Biochemist: The site on this Klebsiella GGDEF domain-containing protein mixes hydrophobic helical surface with acidic and basic side chains. How does a small binder cover the greasy part while satisfying the charges around it?

The target is: MENFEQKMESAFRATRKKRIHSYLMLIDVDNFKKINDTYGHEVGDAVLSRISTILRECAGEKDVPARFGGDELAIIVNNSNSKLVIAMVDIIQEKIKDLSLPSHKDMYCTVSIGISCAENKESIIEWIKEADQMLYEVKRNGKNGYCMPNN

The starting design, a 92-residue minibinder, is: DDSELFEKALEYLKKLFKQLVKEGDKVTEKELKILLKFGEIVLEIAEENDIDEDQREELVNTFKQVLKLLRQQGFDDSEAFEEMEEYVEKFD

Predicted starting complex, target first:
């Protein structure tokens, strides 16, 4: 079974050969510590699980959603372009804003998303670093949004 | 290749449409605007690339369903809606 890292390597190699590209989205739940402090860690885990489900629901057949590091969420979007990636981000964010837990219907959460295209990267490490830098920029500029280089 | 991009975009449009139909009365204005956006993107890709007759038929059928939902929800006065409508009329 391929793990996320192996699928990332495959996506990176494919992008170097084509006009259509693979994108990495790194996704952080905004104010996740506050959610845990307010509602408890079980609710925090439920939030991460529901966001993971939303990512899988939005993902196409060849996309690779993942949850790793306990609280880190990601998706590789294959065979795409910038316009299509942004449209996908828009629906992901809309569904997360509408996220509701049965026992905590008044809970509100948003996400910050950093996006990087594999094109013109020297390595997978550079690809990840750019996505992480974009995520940092969203958080610096008020959270609840996304950032992608170029345009 | 460009055929893969078309199939990807159409896949997303169809998935979103099916989800919105399933949601029924809970569909938000923003979700409908995003549906319009996906429709516009798929149309752009179809016009810029050589799609085959089977792909065109699938697109026309998908657009018919999408346009019906958008019209029912009062989202039938945008440029994107009109462009999709013209495409269907041209190739149906």
């Amino acid at each position: 079974m391929e793990n996320f890292e192996q699928k990332m390597e495959s996506a990176f190699r494919a992008t170097r050969k084509k006009r259509i590209h693979s994108y990495l989205m790194l996704i952080d739940v905004d104010n996740f510590k506050k959610i845990n402090d307010t509602y408890g860690h079980e609710v925090g885990d439920a939030v991460l699980s529901r966001i993971s489900t939303i990512l899988r629901e939005c993902a196409g057949e060849k996309d690779v959603p993942a949850r790793f590091g306990g609280d880190e969420l990601a998706i590789i979007v294959n065979n795409s372009n910038s316009k299509l990636v942004i449209a996908m981000v828009d629906i992901i964010q809309e569904k997360i804003k509408d996220l509701s837990l049965p026992s905590h219907k008044d809970m509100y959460c948003t996400v910050s998303i950093g996006i990087s295209c594999a094109e013109n990267k020297e390595s997978i490490i550079e690809w990840i670093k750019e996505a992480d830098q974009m995520l940092y920029e969203v958080k610096r500029n008020g959270k609840n949004g996304y950032c992608m280089p170029n345009n | 290749d460009d055929s893969e991009l078309f199939e990807k975009a159409l896949e997303y449009l169809k998935k979103l449409f099916k989800q919105l139909v399933k949601e029924g009365d809970k569909v938000t204005e923003k979700e409908l605007k995003i549906l319009l956006k996906f429709g516009e993107i798929v149309l752009e890709i179809a016009e810029e690339n050589d799609i085959d007759e089977d792909q065109r038929e699938e697109l026309v059928n998908t657009f018919k369903q999408v346009l019906k939902l958008l019209r029912q929800q009062g989202f039938d006065d945008s440029e994107a809606f009109e462009e999709m409508e013209e495409y269907v009329e041209k190739f149906d």

Structural biologist: It uses its first two helices, which lie across the target's L84, A87, M88 and I91 and bring polar groups to the rim. All the structures and outcomes here are computed, not measured, so real binding may differ. Each variant is compared with the baseline, the best design up to that point.

Biochemist: What does I41A/R71K do?

Structural biologist: It ranks far worse, and the model cannot place the binder reliably. In the baseline, binder I41 rests against the target's K83 and L84, while R71, on helix 3, makes no lasting contact. Alanine probably leaves that surface uncovered, though the two swaps aren't separated.

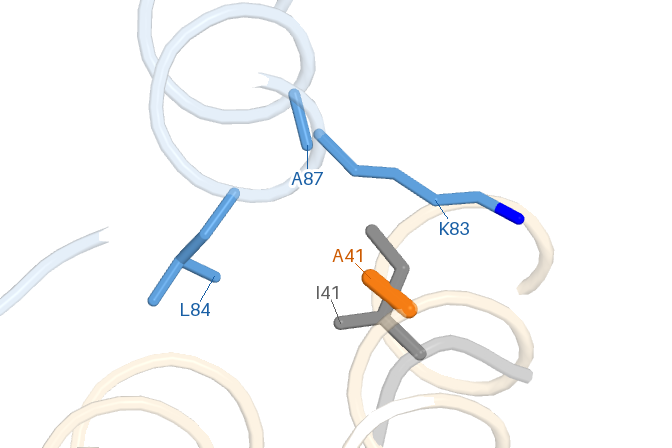
I41A beside target K83, L84 and A87, with the old side chain gray, the new one orange and target residues blue. The close-ups each come from a single predicted structure, whose polar contacts are dashed; the discussion ignores those that don't recur across predictions.

Biochemist: And Y12K, on helix 1?

Structural biologist: Far worse than the baseline, with no dependable docking. Binder Y12 does two jobs: it hydrogen-bonds to the target's D63 and lies against L84 and M88. Lysine could pair with an aspartate, but it lacks the broad ring, and binder K8 already pairs with this one.

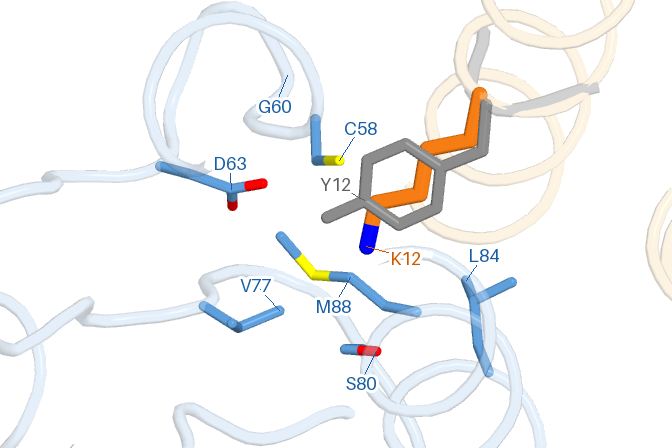
Y12K laid onto the earlier design's pose, near target D63, L84 and M88.

Biochemist: What about shortening an acid, with E29D?

Structural biologist: That ranks better and becomes the baseline. Neither side chain at this helix 2 position holds on to the target. Binder Y12 gains a contact with the target's G60, but the contacts offer no direct explanation.

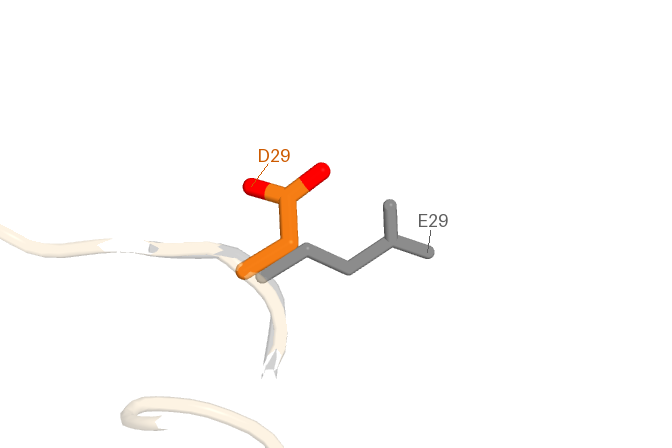
E29D, with no target residue close enough to be drawn.

Biochemist: How does E23K/K30R/K37Q fare?

Structural biologist: It ranks better, so all three swaps carry forward. Binder position 23 trades a salt bridge with the target's K95 for one with D98. R30 keeps the lysine's contact with target E94 and adds a salt bridge to D90, while Q37 gives up its predecessor's bridge to D90 but stays against A87.

Elsewhere, binder Q19 gains a hydrogen bond to target K95, binder E31 loses its bridge to that lysine, and binder K15 loses some contact with target A59. The new arrangement may suit the acidic rim better, but no single swap can take the credit.

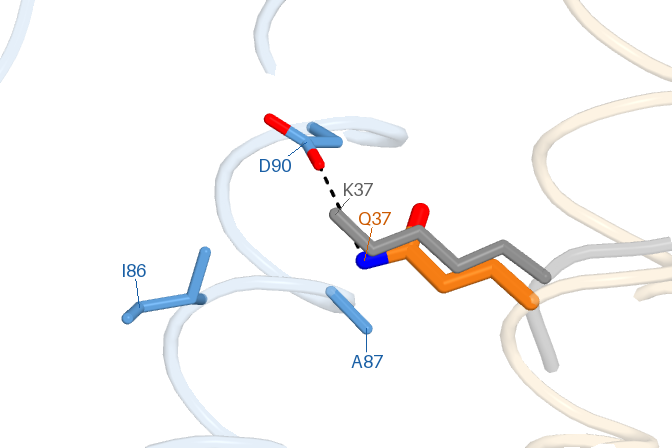
K37Q beside target I86, A87 and D90.

Biochemist: Then E4L/K23E/I34V?

Structural biologist: This variant ranks far worse. Binder position 4 only grazes the target's N79 either way, and E23 goes back from target D98 to K95. On helix 2, I34 lies against target D90 and I91, whereas valine reaches only D90. Binder K8 also loses contact with target N79, and K15 its hydrogen bond to the backbone of target A59. Any of these could contribute.

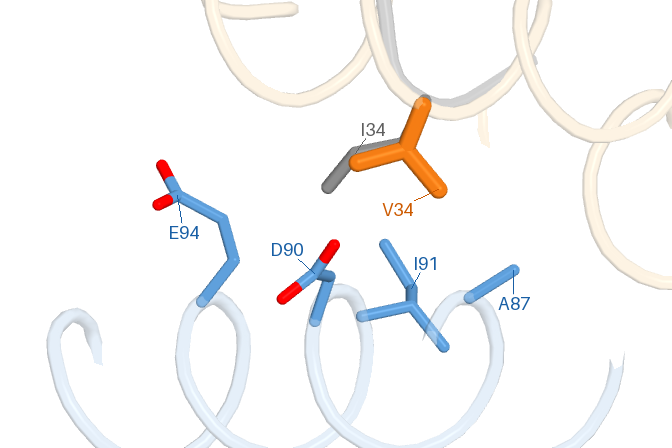
I34V among target A87, D90, I91 and E94.

Biochemist: What happens with I34V alone?

Structural biologist: It also ranks far worse. The valine now meets the target's E94 instead of D90 and I91. Binder K23 and R30 lose their bridges to target D98 and D90, and L5 leaves target I20, although binder E48 gains a bridge to target K83. Both valine variants lose I91, suggesting that isoleucine's one extra carbon helps seat the helix.

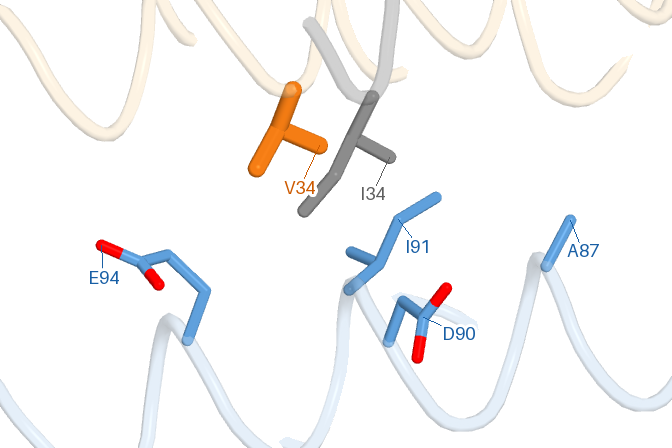
I34V as a single swap, near target A87, D90, I91 and E94.

Biochemist: How about A9L/Q37V/E44D?

Structural biologist: The ranking is far worse, and the binder's position becomes uncertain. In the baseline, binder A9 touches the target's L84, Q37 touches A87, and E44 forms a salt bridge with K83. Leucine might crowd the first contact, and the shorter valine and aspartate might fall short of the others, but those are guesses.

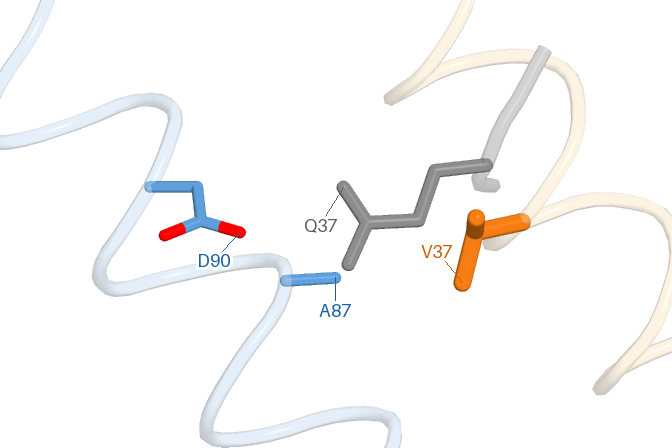
Q37V laid onto the earlier design's pose, near target A87 and D90.

Biochemist: And D1Y/K8H/F38E?

Structural biologist: That one ranks far worse. Binder position 1 loses a faint contact with the target's I20. H8 hydrogen-bonds to target D63 and the backbone of N78 and N79, but lacks lysine's salt bridge. F38 covers target L84 and A87, while glutamate only brushes A87. Binder L5 and Q37 also lose contact with target I20 and A87, respectively. A carboxylate facing hydrophobic surface is a plausible liability, though it isn't tested alone.

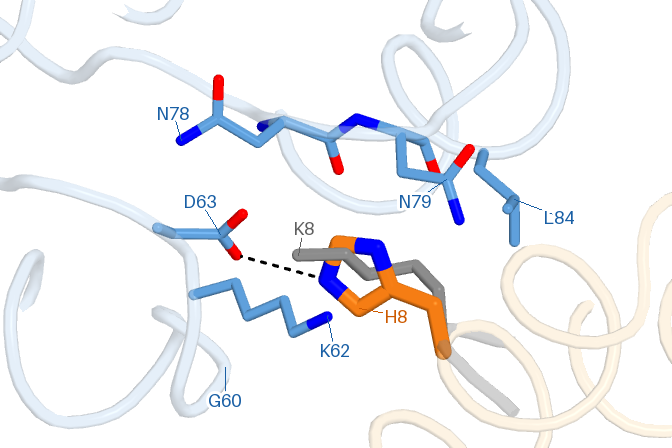
K8H near target D63, N78 and N79.

Biochemist: Where does L5Y/Q37I land?

Structural biologist: It ranks worse. Binder L5 nestles against the target's I20, S80 and N81. Tyrosine shifts to N79 and S80 and hydrogen-bonds to the S80 backbone, while I37 hardly reaches target A87. The new hydrogen bond apparently doesn't make up for the lost packing.

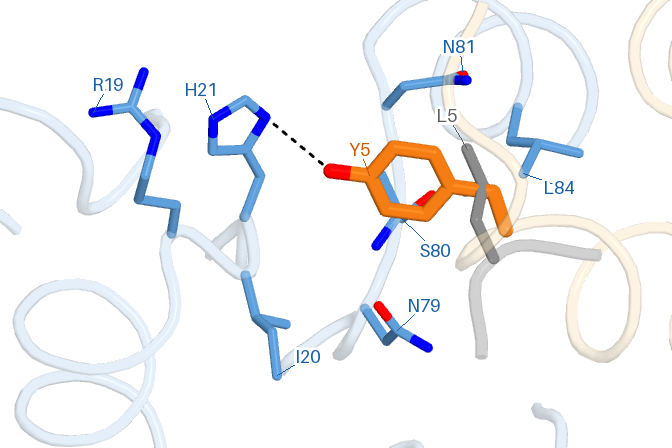
L5Y near target I20, N79, S80 and N81.

Biochemist: What of two aromatics, E4F/I41Y?

Structural biologist: Together they rank far worse. Binder F4 only skims the target's I20 and N79. Y41 keeps the contacts with target K83 and L84 and adds a hydrogen bond to N81, but binder Q37 comes away from target A87. The larger ring may prop helix 2 off the surface, although F4 could share the blame.

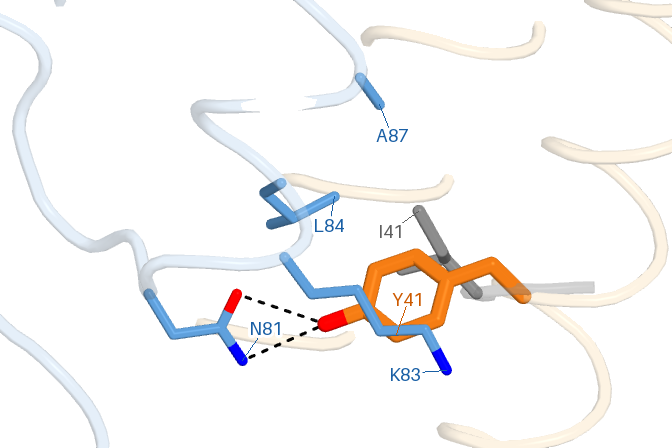
I41Y beside target N81, K83, L84 and A87.

Biochemist: And two smaller side chains, A9G/F17L?

Structural biologist: The pair ranks better and joins the baseline. Binder G9 keeps only a faint contact with the target's L84, and position 17 has no persistent partner on the target before or after. Helix 1 might settle differently, but the contacts don't account for the gain.

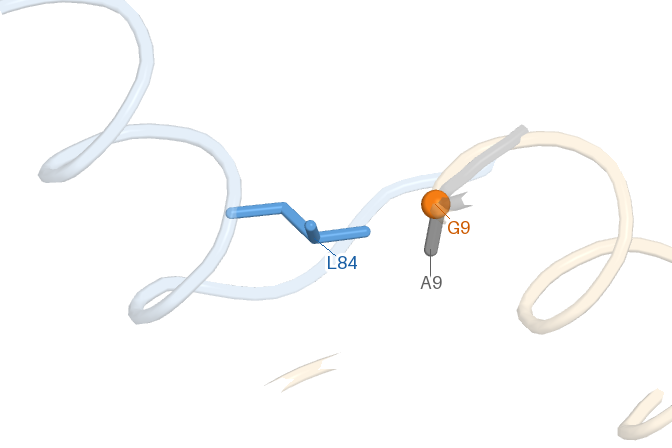
A9G beside target L84.

Biochemist: What comes of K33E/D50G?

Structural biologist: It ranks better, and both swaps are kept. Neither binder position, 33 on helix 2 or 50 in a loop, engages the target before or after. Binder E31 gains a contact with target E94, so any benefit is presumably indirect.

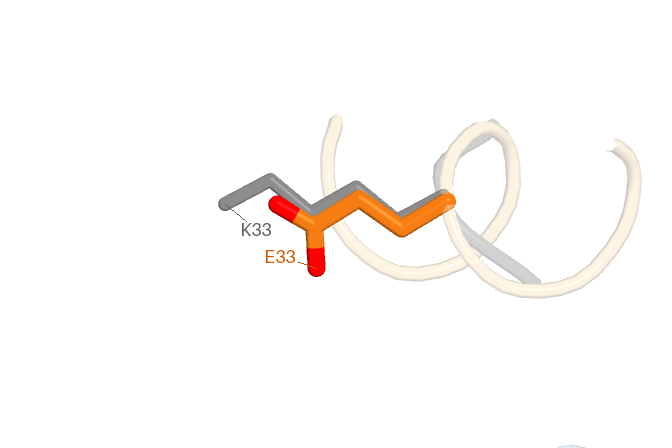
K33E, with no target residue near enough to be drawn.

Biochemist: How does E11D/I34H compare?

Structural biologist: It ranks far worse. Binder E11 lies against the target's G60 and hydrogen-bonds to the E61 backbone, despite the nearby like charge, while the shorter aspartate scarcely reaches either. H34 keeps target I91 but exchanges D90 for E94.

Binder Y12, R30 and F38 gain contacts with target G60, E94 and I91, respectively, yet Q19, K23 and T28 lose their polar links to target K95, D98 and E94. Histidine may unsettle that rim, but its effect can't be separated from the aspartate's.

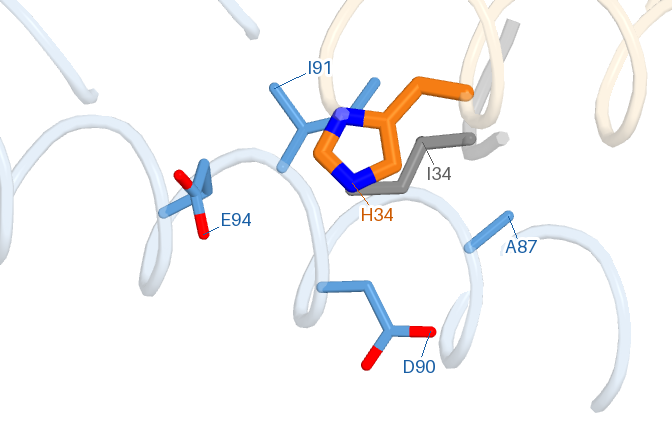
I34H among target A87, D90, I91 and E94.

Biochemist: What does Y12K do on this newer baseline?

Structural biologist: Again it ranks far worse, without a trustworthy binding position. Binder Y12 here hydrogen-bonds to the target's D63 and touches L84, and the intervening swaps don't seem to make it dispensable.

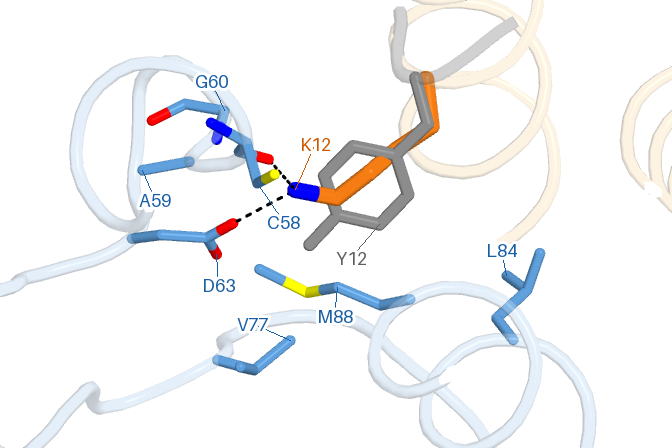
Y12K laid out near target D63, V77, L84 and M88.

Biochemist: And within D1S/Y12K/K90R?

Structural biologist: The result is far worse too, with the docking unresolved. Binder D1 only grazes the target's I20, and binder K90, on helix 4, has no regular contact. Y12K alone produces this outcome, so losing the tyrosine's links to target D63 and L84 is explanation enough.

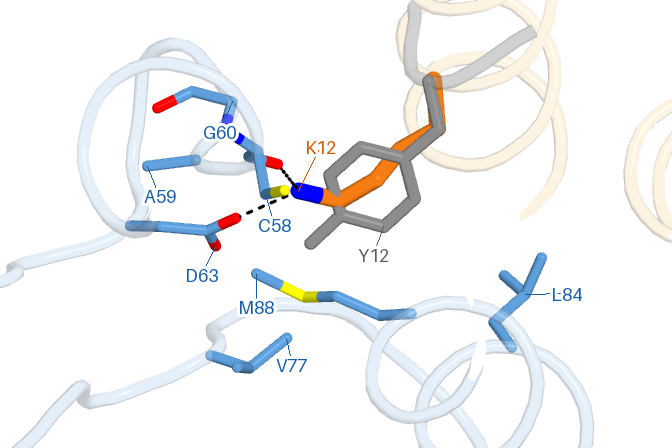
Y12K with target G60, D63, L84 and M88 nearby.

Biochemist: What about K8N/Y12K?

Structural biologist: It ranks worse, though by less than Y12K alone. Binder N8 gives up the salt bridge to the target's D63 but hydrogen-bonds to the backbone of N78 and N79. K12 takes over that bridge and touches target M88 instead of L84. Binder E4, E11 and I45 gain contacts with target N79, E61 and L84, respectively. Perhaps D63 accommodates one lysine more readily than two, but the original lysine and tyrosine still come out ahead.

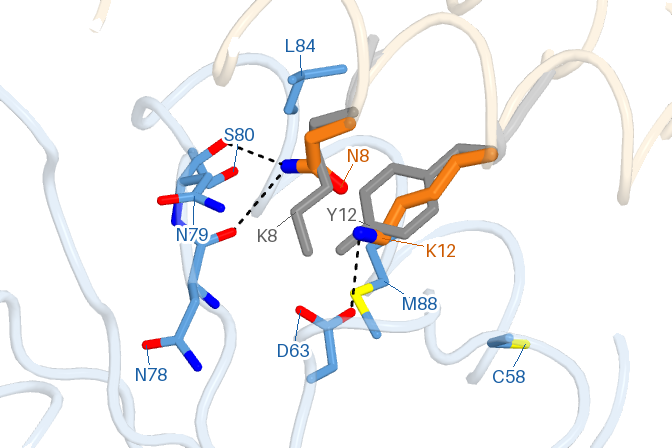
Y12K and K8N near target D63, N78, N79, L84 and M88.

Biochemist: Which design is best overall?

Structural biologist: The one carrying A9G/F17L/E23K/E29D/K30R/K33E/K37Q/D50G. It ranks far better than the start, and its interface is predicted with confidence.

Its sequence is: DDSELFEKGLEYLKKLLKQLVKKGDKVTDRELEILLQFGEIVLEIAEENGIDEDQREELVNTFKQVLKLLRQQGFDDSEAFEEMEEYVEKFD

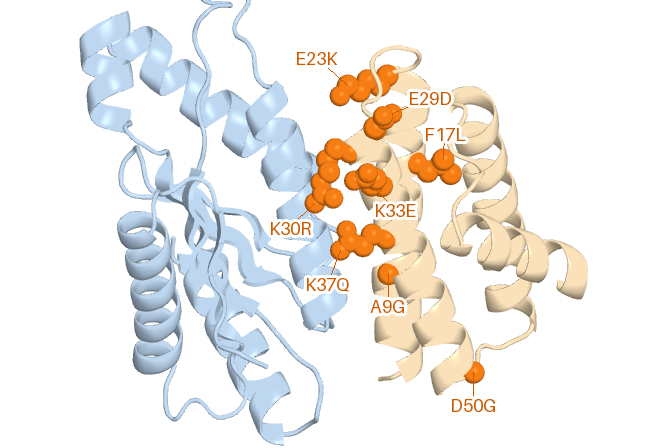
The final complex, with the target pale blue, the binder pale orange and side chains that differ from the start as orange spheres.

Biochemist: So what does this target want from a binder?

Structural biologist: The predictions favor a closely fitted hydrophobic center. Single swaps give the clearest evidence: tyrosine at binder position 12, spanning the target's D63 and L84, and isoleucine at 34, reaching I91. Binder F38 and I41 cover the surface around target L84 and L5 sits by S80 and N81, though their support comes from combined swaps. L16 also meets target I91 but is never varied.

Around that center, the favored design uses long polar side chains. Binder K8, K23, R30 and E44 form salt bridges with target D63, D98, D90 and K83, respectively. Binder E11, K15 and Q19 hydrogen-bond to the target's backbone between E57 and E61, and Q37 rests on target A87.

The predictions argue against lysine at binder position 12 and valine at 34 and, less firmly, against an acid at 38, alanine or tyrosine at 41, and a shorter acid at 11. An added hydrogen bond need not offset disturbed packing, and swaps away from the interface can improve the ranking even when the contacts don't show why.